# Side-chain swaps in a minibinder against YcnE

Our target is YcnE, a putative monooxygenase from Alphaproteobacteria. The site we care about combines helices, several strands and the loops beside them, offering a mixture of hydrophobic and charged side chains.

Here is the target sequence: MIGICAQFTIQDGKAAEFEAMLTEFVTTVKAKEPGATVYQLCKNAKAENEYFMLELYADQAALDAHGKTDHMAALVAKIGQFLAGPPKLVQGPALF

And here is our starting design, a helical minibinder of 69 residues: SQQEALQKKMMKLWKKAKPEAKAEMREIMAEEGFDITEENDEEQLQEALRNAVPYALALFYLALKHFNQ

Here is the predicted structure of the unmutated complex.
């Protein structure tokens, strides 16, 4: 399994629209990608406009498939207008 | 493919990018194991984008687009 934490900082005043867009996206991932066994958007409790996605993939093939989906391409086309900085990502193999 | 289309968008953004944006991108790409020098940077970038896993390609595109704003 492969674990990922993807971090996003969002422009002031755009958080509600960002959350609505990502709610739809997460719903699509959960419906279409059984290989994304954990996929959960979280809000930083101590910093406004900061979010992180907790992700777990069954294997590298599932992670590669996620990056190639039509809904990922659509998100990539839209998400940039919300970002206040470049996204940050930490990933690695699950130990268990 | 969507991957090839994204690679082409990256190349277009890079060609128009300010030197400051390119410098920021070189740092991000170096952290992911891709070294882009000033000489032959377009060839080196294209090779790096072909070898990047799909999630890394998306990350690089979003970062470059942000720095070009």
């Amino acid at each position: 399994m492969i674990g990922i934490c993807a971090q996003f900082t969002i422009q002031d005043g755009k958080a509600a629209e960002f959350e609505a867009m990502l709610t739809e996206f997460v719903t699509t991932v959960k419906a279409k990608e059984p290989g994304a066994t954990v996929y959960q958007l979280c809000k930083n409790a101590k910093a406004e406009n900061e979010y992180f996605m907790l992700e777990l993939y069954a294997d590298q093939a599932a992670l590669d498939a996620h990056g190639k989906t039509d809904h990922m391409a659509a998100l990539v086309a839209k998400i940039g207008q919300f970002l206040a900085g470049p996204p940050k990502l930490v990933q690695g193999p699950a130990l268990f | 493919s969507q991957q090839e289309a994204l690679q082409k968008k990256m190349m277009k953004l890079w060609k128009k990018a300010k030197p400051e944006a390119k410098a920021e991108m070189r740092e991000i790409m170096a952290e992911e194991g891709f070294d882009i020098t000033e000489e032959n940077d377009e060839e080196q970038l294209q090779e790096a984008l072909r070898n990047a896993v799909p999630y890394a390609l998306a990350l690089f595109y979003l970062a470059l687009k942000h720095f070009n704003q």

Every structure and outcome you will hear about is a computed prediction, with no experimental check behind it.

The binder meets the site mainly through its fourth helix, with a little contact from its first. Each design is made from the running best and compared with it, and for now that means the starting design.

## Y55Q/L62G

We begin with two swaps in the binder's fourth helix. Y55 lies against target I4, E55, L63, M72 and L89 and hydrogen-bonds to that glutamate, while binder L62 rests on target V76, I79 and P87.

Versus the running best, Y55Q/L62G is predicted to bind worse. No reliable bound arrangement emerges. Both swaps remove hydrophobic surface, and glycine can also loosen a helix, so we cannot divide the blame.

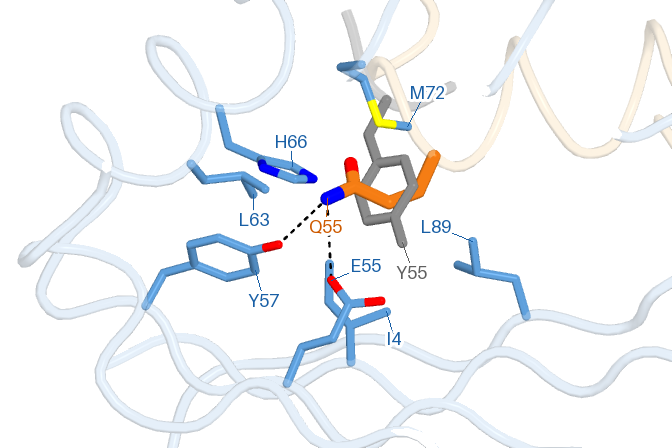
Y55Q is shown with the old side chain in gray, the new one in orange, and target residues including I4, E55, L63, M72 and L89 in blue. These views use one predicted model apiece and draw its polar contacts as dashes; a bond that most other predictions lack is treated as absent in the text.

## V53L

Now take binder V53, which sits in the loop before the fourth helix and just grazes target D64, and make it leucine.

In the V53L variant, predicted recognition of the target is intact. Leucine brushes target Q60 as well as D64, but a longer hydrocarbon probably has little to gain from these polar neighbors. We keep valine.

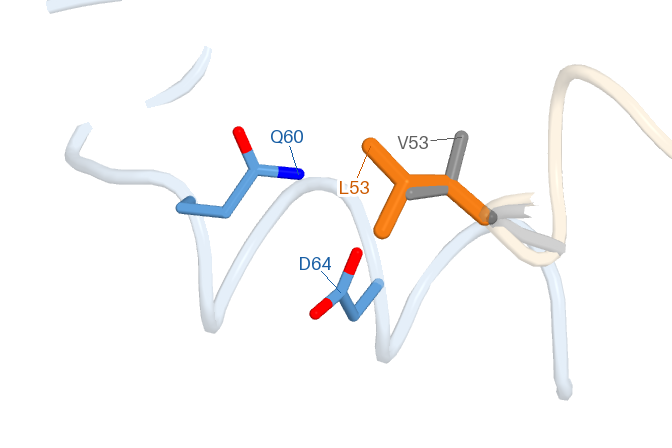
Binder swap V53L appears beside target Q60 and D64.

## Q2K

Over in the first helix, binder Q2 leans on target D70 and hydrogen-bonds to it. This design puts lysine there.

Q2K is expected to leave the binder about as potent at binding as the running best. Lysine stays against D70 and forms a salt bridge. Perhaps one polar interaction simply replaces another, with water competing for both, and the swap is not carried forward.

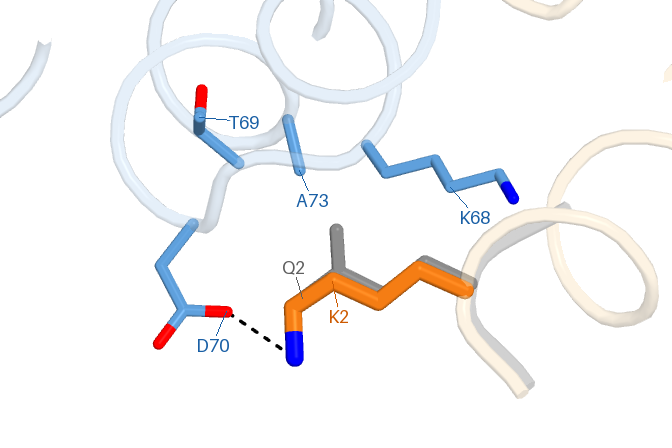
Q2K is drawn with target K68, T69, D70 and A73.

## F67L

Near the end of the fourth helix, binder F67 rests against target P86. Suppose we trade its ring for leucine.

By prediction, F67L is probably indistinguishable from the running best. Leucine makes no lasting contact with the target, while binder H66 gains a hydrogen bond to the backbone of target A84. Those changes may offset each other, and phenylalanine stays.

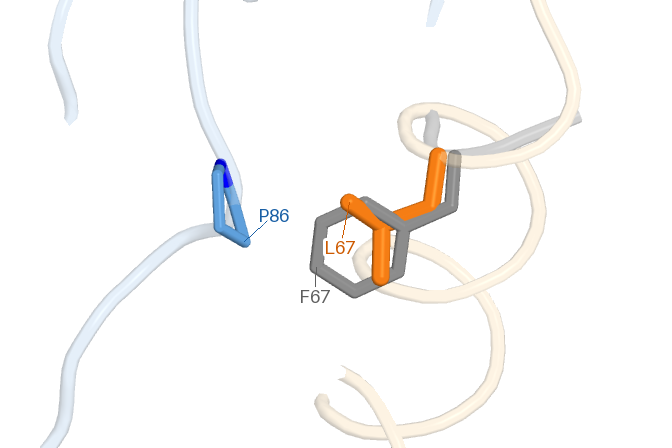
Here we see F67L next to target P86.

## Y55L

Let's return to binder Y55, with its hydrophobic neighbors and its hydrogen bond to target E55, and change it alone to leucine.

Y55L leaves the binder's modelled hold on the target looser, and the complex has no dependable geometry. Leucine is hydrophobic but lacks tyrosine's reach, ring and hydroxyl, which suggests that hydrophobicity alone is not enough here.

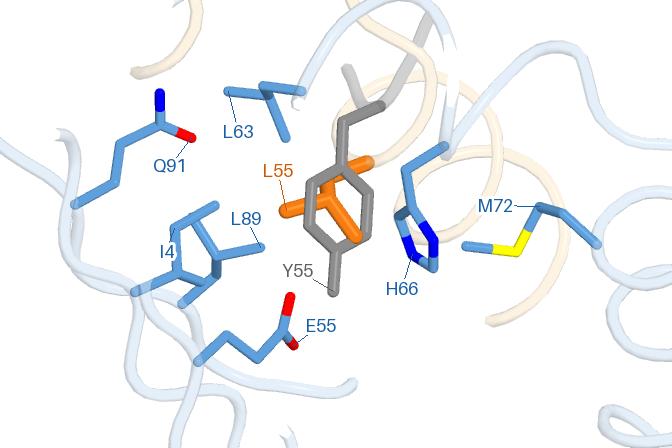
Y55L sits among target I4, E55, L63, H66, M72, L89 and Q91.

## E32N/L59F

This design changes two helices. Binder E32, in the second, has no persistent target contact, and binder L59, in the fourth, lies against target P87.

Together, the swaps strengthen predicted binding, and E32N/L59F becomes the running best. F59 keeps P87 and extends to target strand residues K88 and L89, while N32 only skims target Q91. A broad ring covering more of the strand is an appealing explanation, but neither swap is made alone, so the credit belongs to the pair.

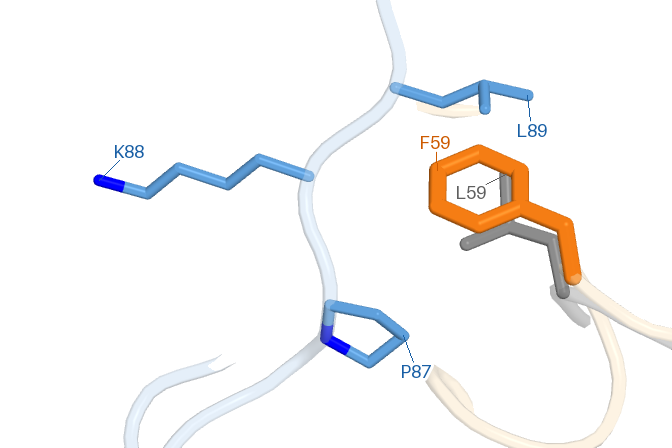
The L59F swap is shown with target P87, K88 and L89.

## A58E

Binder A58 is a small fourth-helix residue in light contact with target M72 and V76. What happens with glutamate?

Versus the running best, A58E is predicted to bind far worse. The binder can no longer be placed with confidence. The likely trouble is a larger, charged group pushed toward hydrophobic side chains, where it would shed water without compensation.

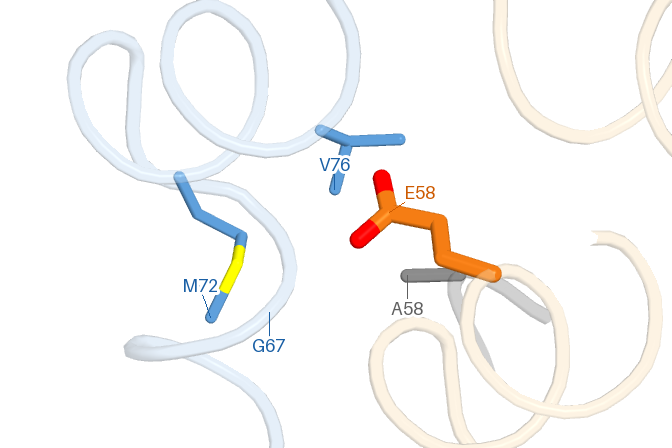
A58E is pictured with target G67, M72 and V76.

## Y61W

One turn along, binder Y61 lies on target V76. We swap it for another aromatic residue, tryptophan.

In the Y61W variant, computed recognition of the target is much poorer. There is no trustworthy pose from which to read the cause. The wider double ring may not fit, or the hydroxyl may matter in a way the contacts don't reveal.

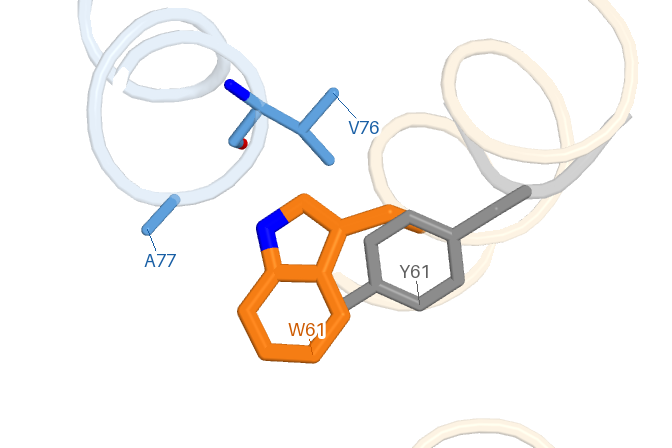
Y61W appears alongside target V76 and A77.

## A63Y

Binder A63, also in the fourth helix, just reaches target P86 and P87. Here it becomes tyrosine.

The prediction is that A63Y may render the binder less potent at binding than the running best. Its placement on the target is uncertain. Aromatic rings often stack well on proline, but this position may lack the room for one.

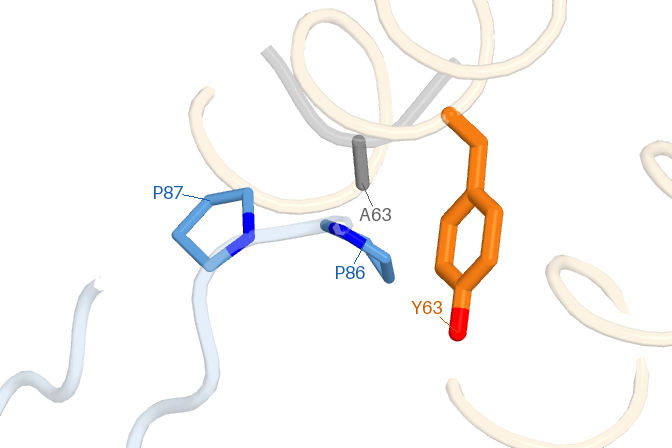
A63Y, laid onto the earlier design's pose, is shown with target P86 and P87.

## L62H

Next door, binder L62 nestles against target I79 and P87 in the running best. We replace it with histidine.

L62H comes out of the computation as probably looser than the running best, with no convincing bound structure. My reading is that a polar, flat ring suits this hydrophobic patch less well than leucine's branched hydrocarbon.

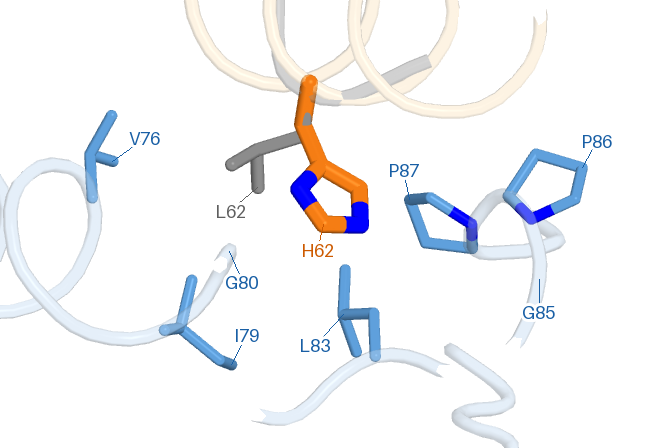
L62H is overlaid on the earlier design's pose, near target residues including V76, I79, L83 and P87.

## F59K

Binder F59 spans target P87, K88 and L89. This design gives that position a lysine.

F59K leaves the predicted hold on the target far looser, and we have no reliable new contacts to inspect. Both leucine and phenylalanine offer hydrophobic surface here. Lysine presumably packs less well, and it may also bring a positive charge close to target K88.

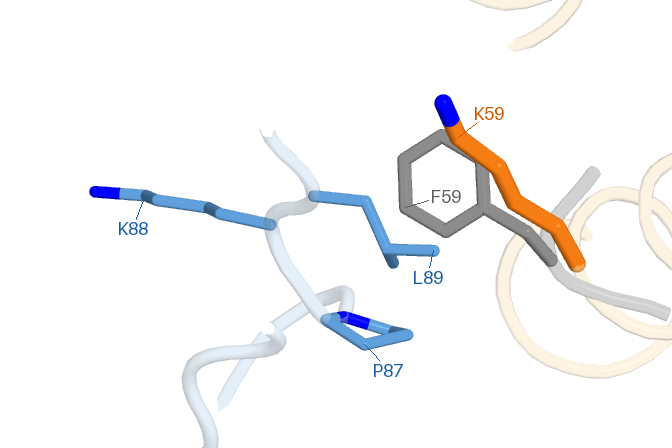
F59K is drawn against target P87, K88 and L89.

## H66N

Toward the end of the fourth helix, binder H66 sits against the target loop at G85 and P86. We try asparagine.

H66N leaves modelled binding essentially as is, so the running best stands. Asparagine touches the same two residues, suggesting that this contact does not need the histidine ring.

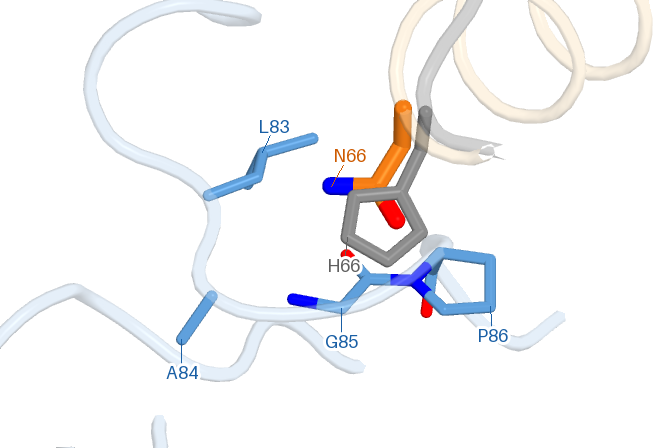
Binder swap H66N faces target L83, A84, G85 and P86.

## Y55A

In the running best, binder Y55 contacts target I4, L63, H66, M72 and L89 and hydrogen-bonds to target E55. Now we swap it for alanine.

Versus the running best, Y55A is expected to bind worse, and no clear docking arrangement results. A methyl group can supply neither the packing nor the hydrogen bond. Taken with the leucine and glutamine designs, this suggests that the pocket prefers a residue offering both.

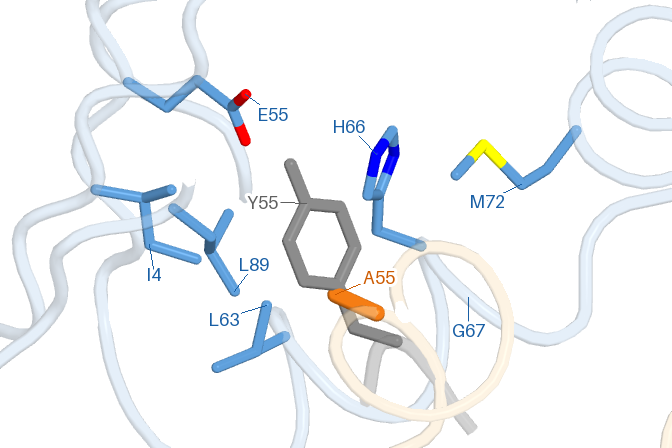
Y55A is shown with target I4, E55, L63, H66, G67, M72 and L89.

## A63M

Back at binder A63, with its light touch on target P86 and P87, we try flexible methionine.

In the A63M variant, predicted recognition is much poorer, and the binder's position is unresolved. Both a rigid ring and a flexible chain now lose to alanine, which points toward size as the problem.

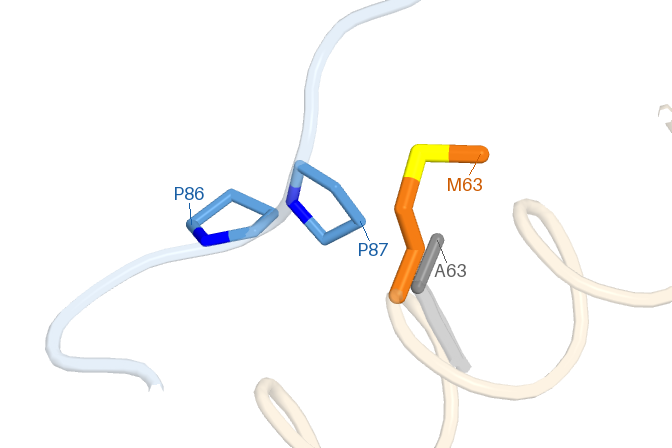
A63M appears beside target P86 and P87.

## A63K/F67I

Here we pair two binder swaps. A63, grazing target P86 and P87, becomes lysine, and F67, resting on P86, becomes isoleucine.

By prediction, A63K/F67I may render the binder far less potent at binding the target. Neither new side chain can be reliably located on the site. Crowding at binder position 63 would agree with the tyrosine and methionine results, although isoleucine could contribute too.

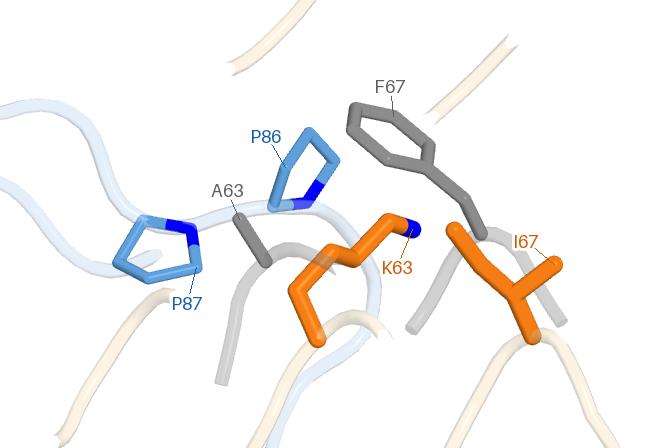
A63K and F67I are pictured with target P86 and P87.

## V53T

In the binder's loop, V53 lightly touches target Q60 and D64. Threonine has much the same shape, with a hydroxyl replacing one methyl.

V53T is computed to be probably tighter than the running best, and we carry it forward. Threonine still only brushes Q60 and D64, while binder H66 picks up contact with target A84. A hydroxyl may suit these polar surroundings, but the local contacts don't explain the gain.

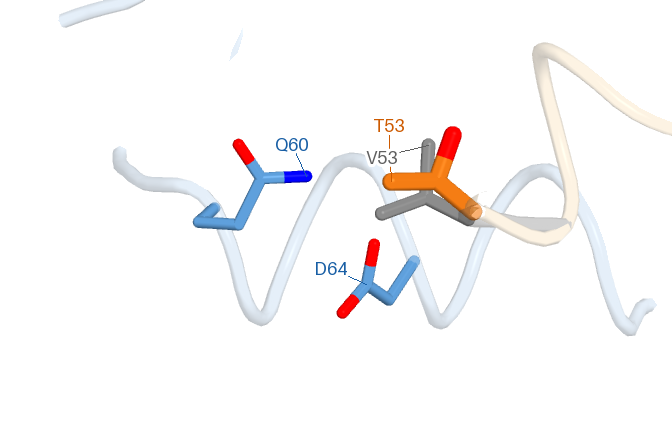
V53T is drawn next to target Q60 and D64.

## K65G

Binder K65, in the fourth helix, makes glancing contact with target A77. We swap it for glycine.

K65G leaves the modelled hold on the target about as it was. Glycine has no consistent target contact, so the lysine's touch probably contributes little. With nothing gained, we keep lysine.

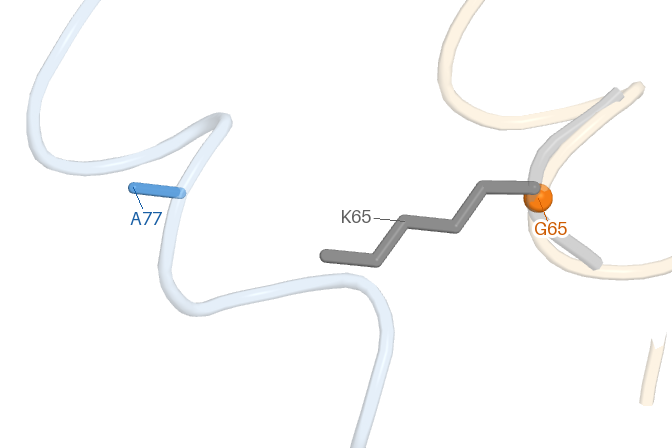
K65G is shown near target A77.

## H66A

Binder H66 now lies along target A84, G85 and P86. This time it becomes alanine.

H66A strengthens predicted binding and joins the running best. Alanine retains G85 and P86. Elsewhere, binder Q69 gains a hydrogen bond to the backbone of target G80, and binder Y55 loses its contact with target M72. Since asparagine makes no clear difference here, alanine's smaller size or its preference for helices may be what lets the binder settle better.

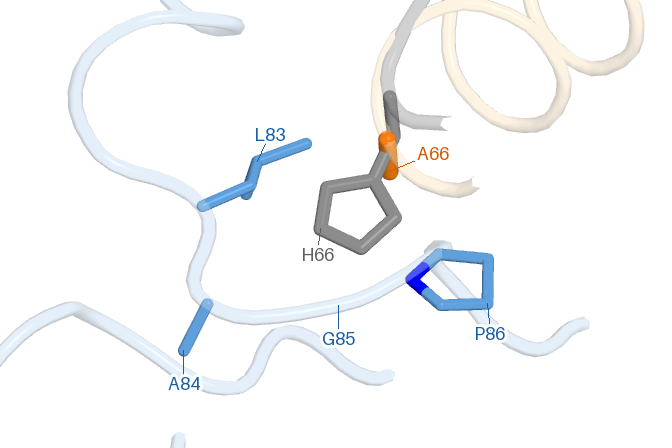
Binder swap H66A appears with target L83, A84, G85 and P86.

## F67L alongside E32N/V53T/L59F/H66A

Binder F67 still rests on target P86, and we make the leucine swap again in this changed setting.

Versus the running best, F67L is predicted to bind better, and we keep it. This time leucine holds on to P86. Binder I28 also meets that proline, binder Y55 adds packing against target E55, and binder F59 regains contact with target K88. The smaller side chain may allow closer seating. Because the same swap is neutral in the starting design, its value appears to depend on the swaps made in between.

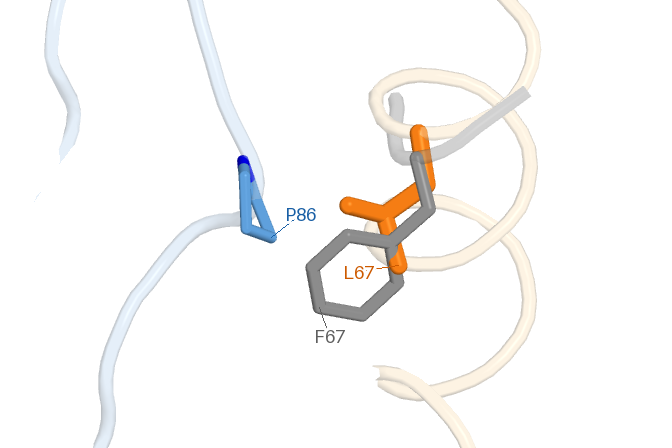
F67L is shown in this background with target P86.

## E32N/V53T/L59F/H66A/F67L

These five swaps make up the best design overall, which is predicted to bind far better than the start and has a confidently modelled interface.

Here is its sequence: SQQEALQKKMMKLWKKAKPEAKAEMREIMAENGFDITEENDEEQLQEALRNATPYALAFFYLALKALNQ

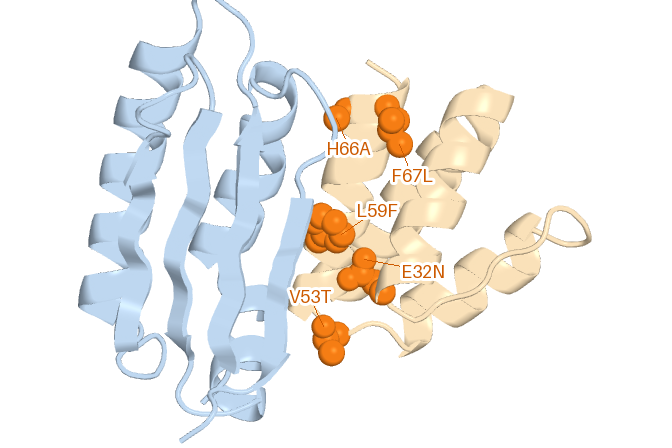
The whole final complex shows the target in pale blue and the binder in pale orange, with side chains that differ from the start as orange spheres.

So what does this target want? The predictions favor a helix presenting a well-fitted hydrophobic face. Binder Y55 reaches target I4, L63, H66 and L89 while hydrogen-bonding to target E55. Binder F59, introduced together with N32, covers target P87, K88 and L89. Binder Y61 lies on target V76, and binder L62 meets target V76, I79 and P87. Binder P54, which is never varied, sits against target D64, G67 and K68.

Around that core, the predictions favor modest side chains in the binder: threonine at 53, alanine at 66 against the target loop, and leucine at 67 once the other swaps are present. Binder positions 2 and 65 appear more forgiving, each tolerating the one swap tried.

As for what to avoid in the binder, the predictions argue against smaller replacements for Y55, lysine at 59, tryptophan at 61 and histidine at 62. They also favor keeping alanine over glutamate at 58, and over every larger residue tried at 63. A side chain that hardly touches this target may still have no room to grow.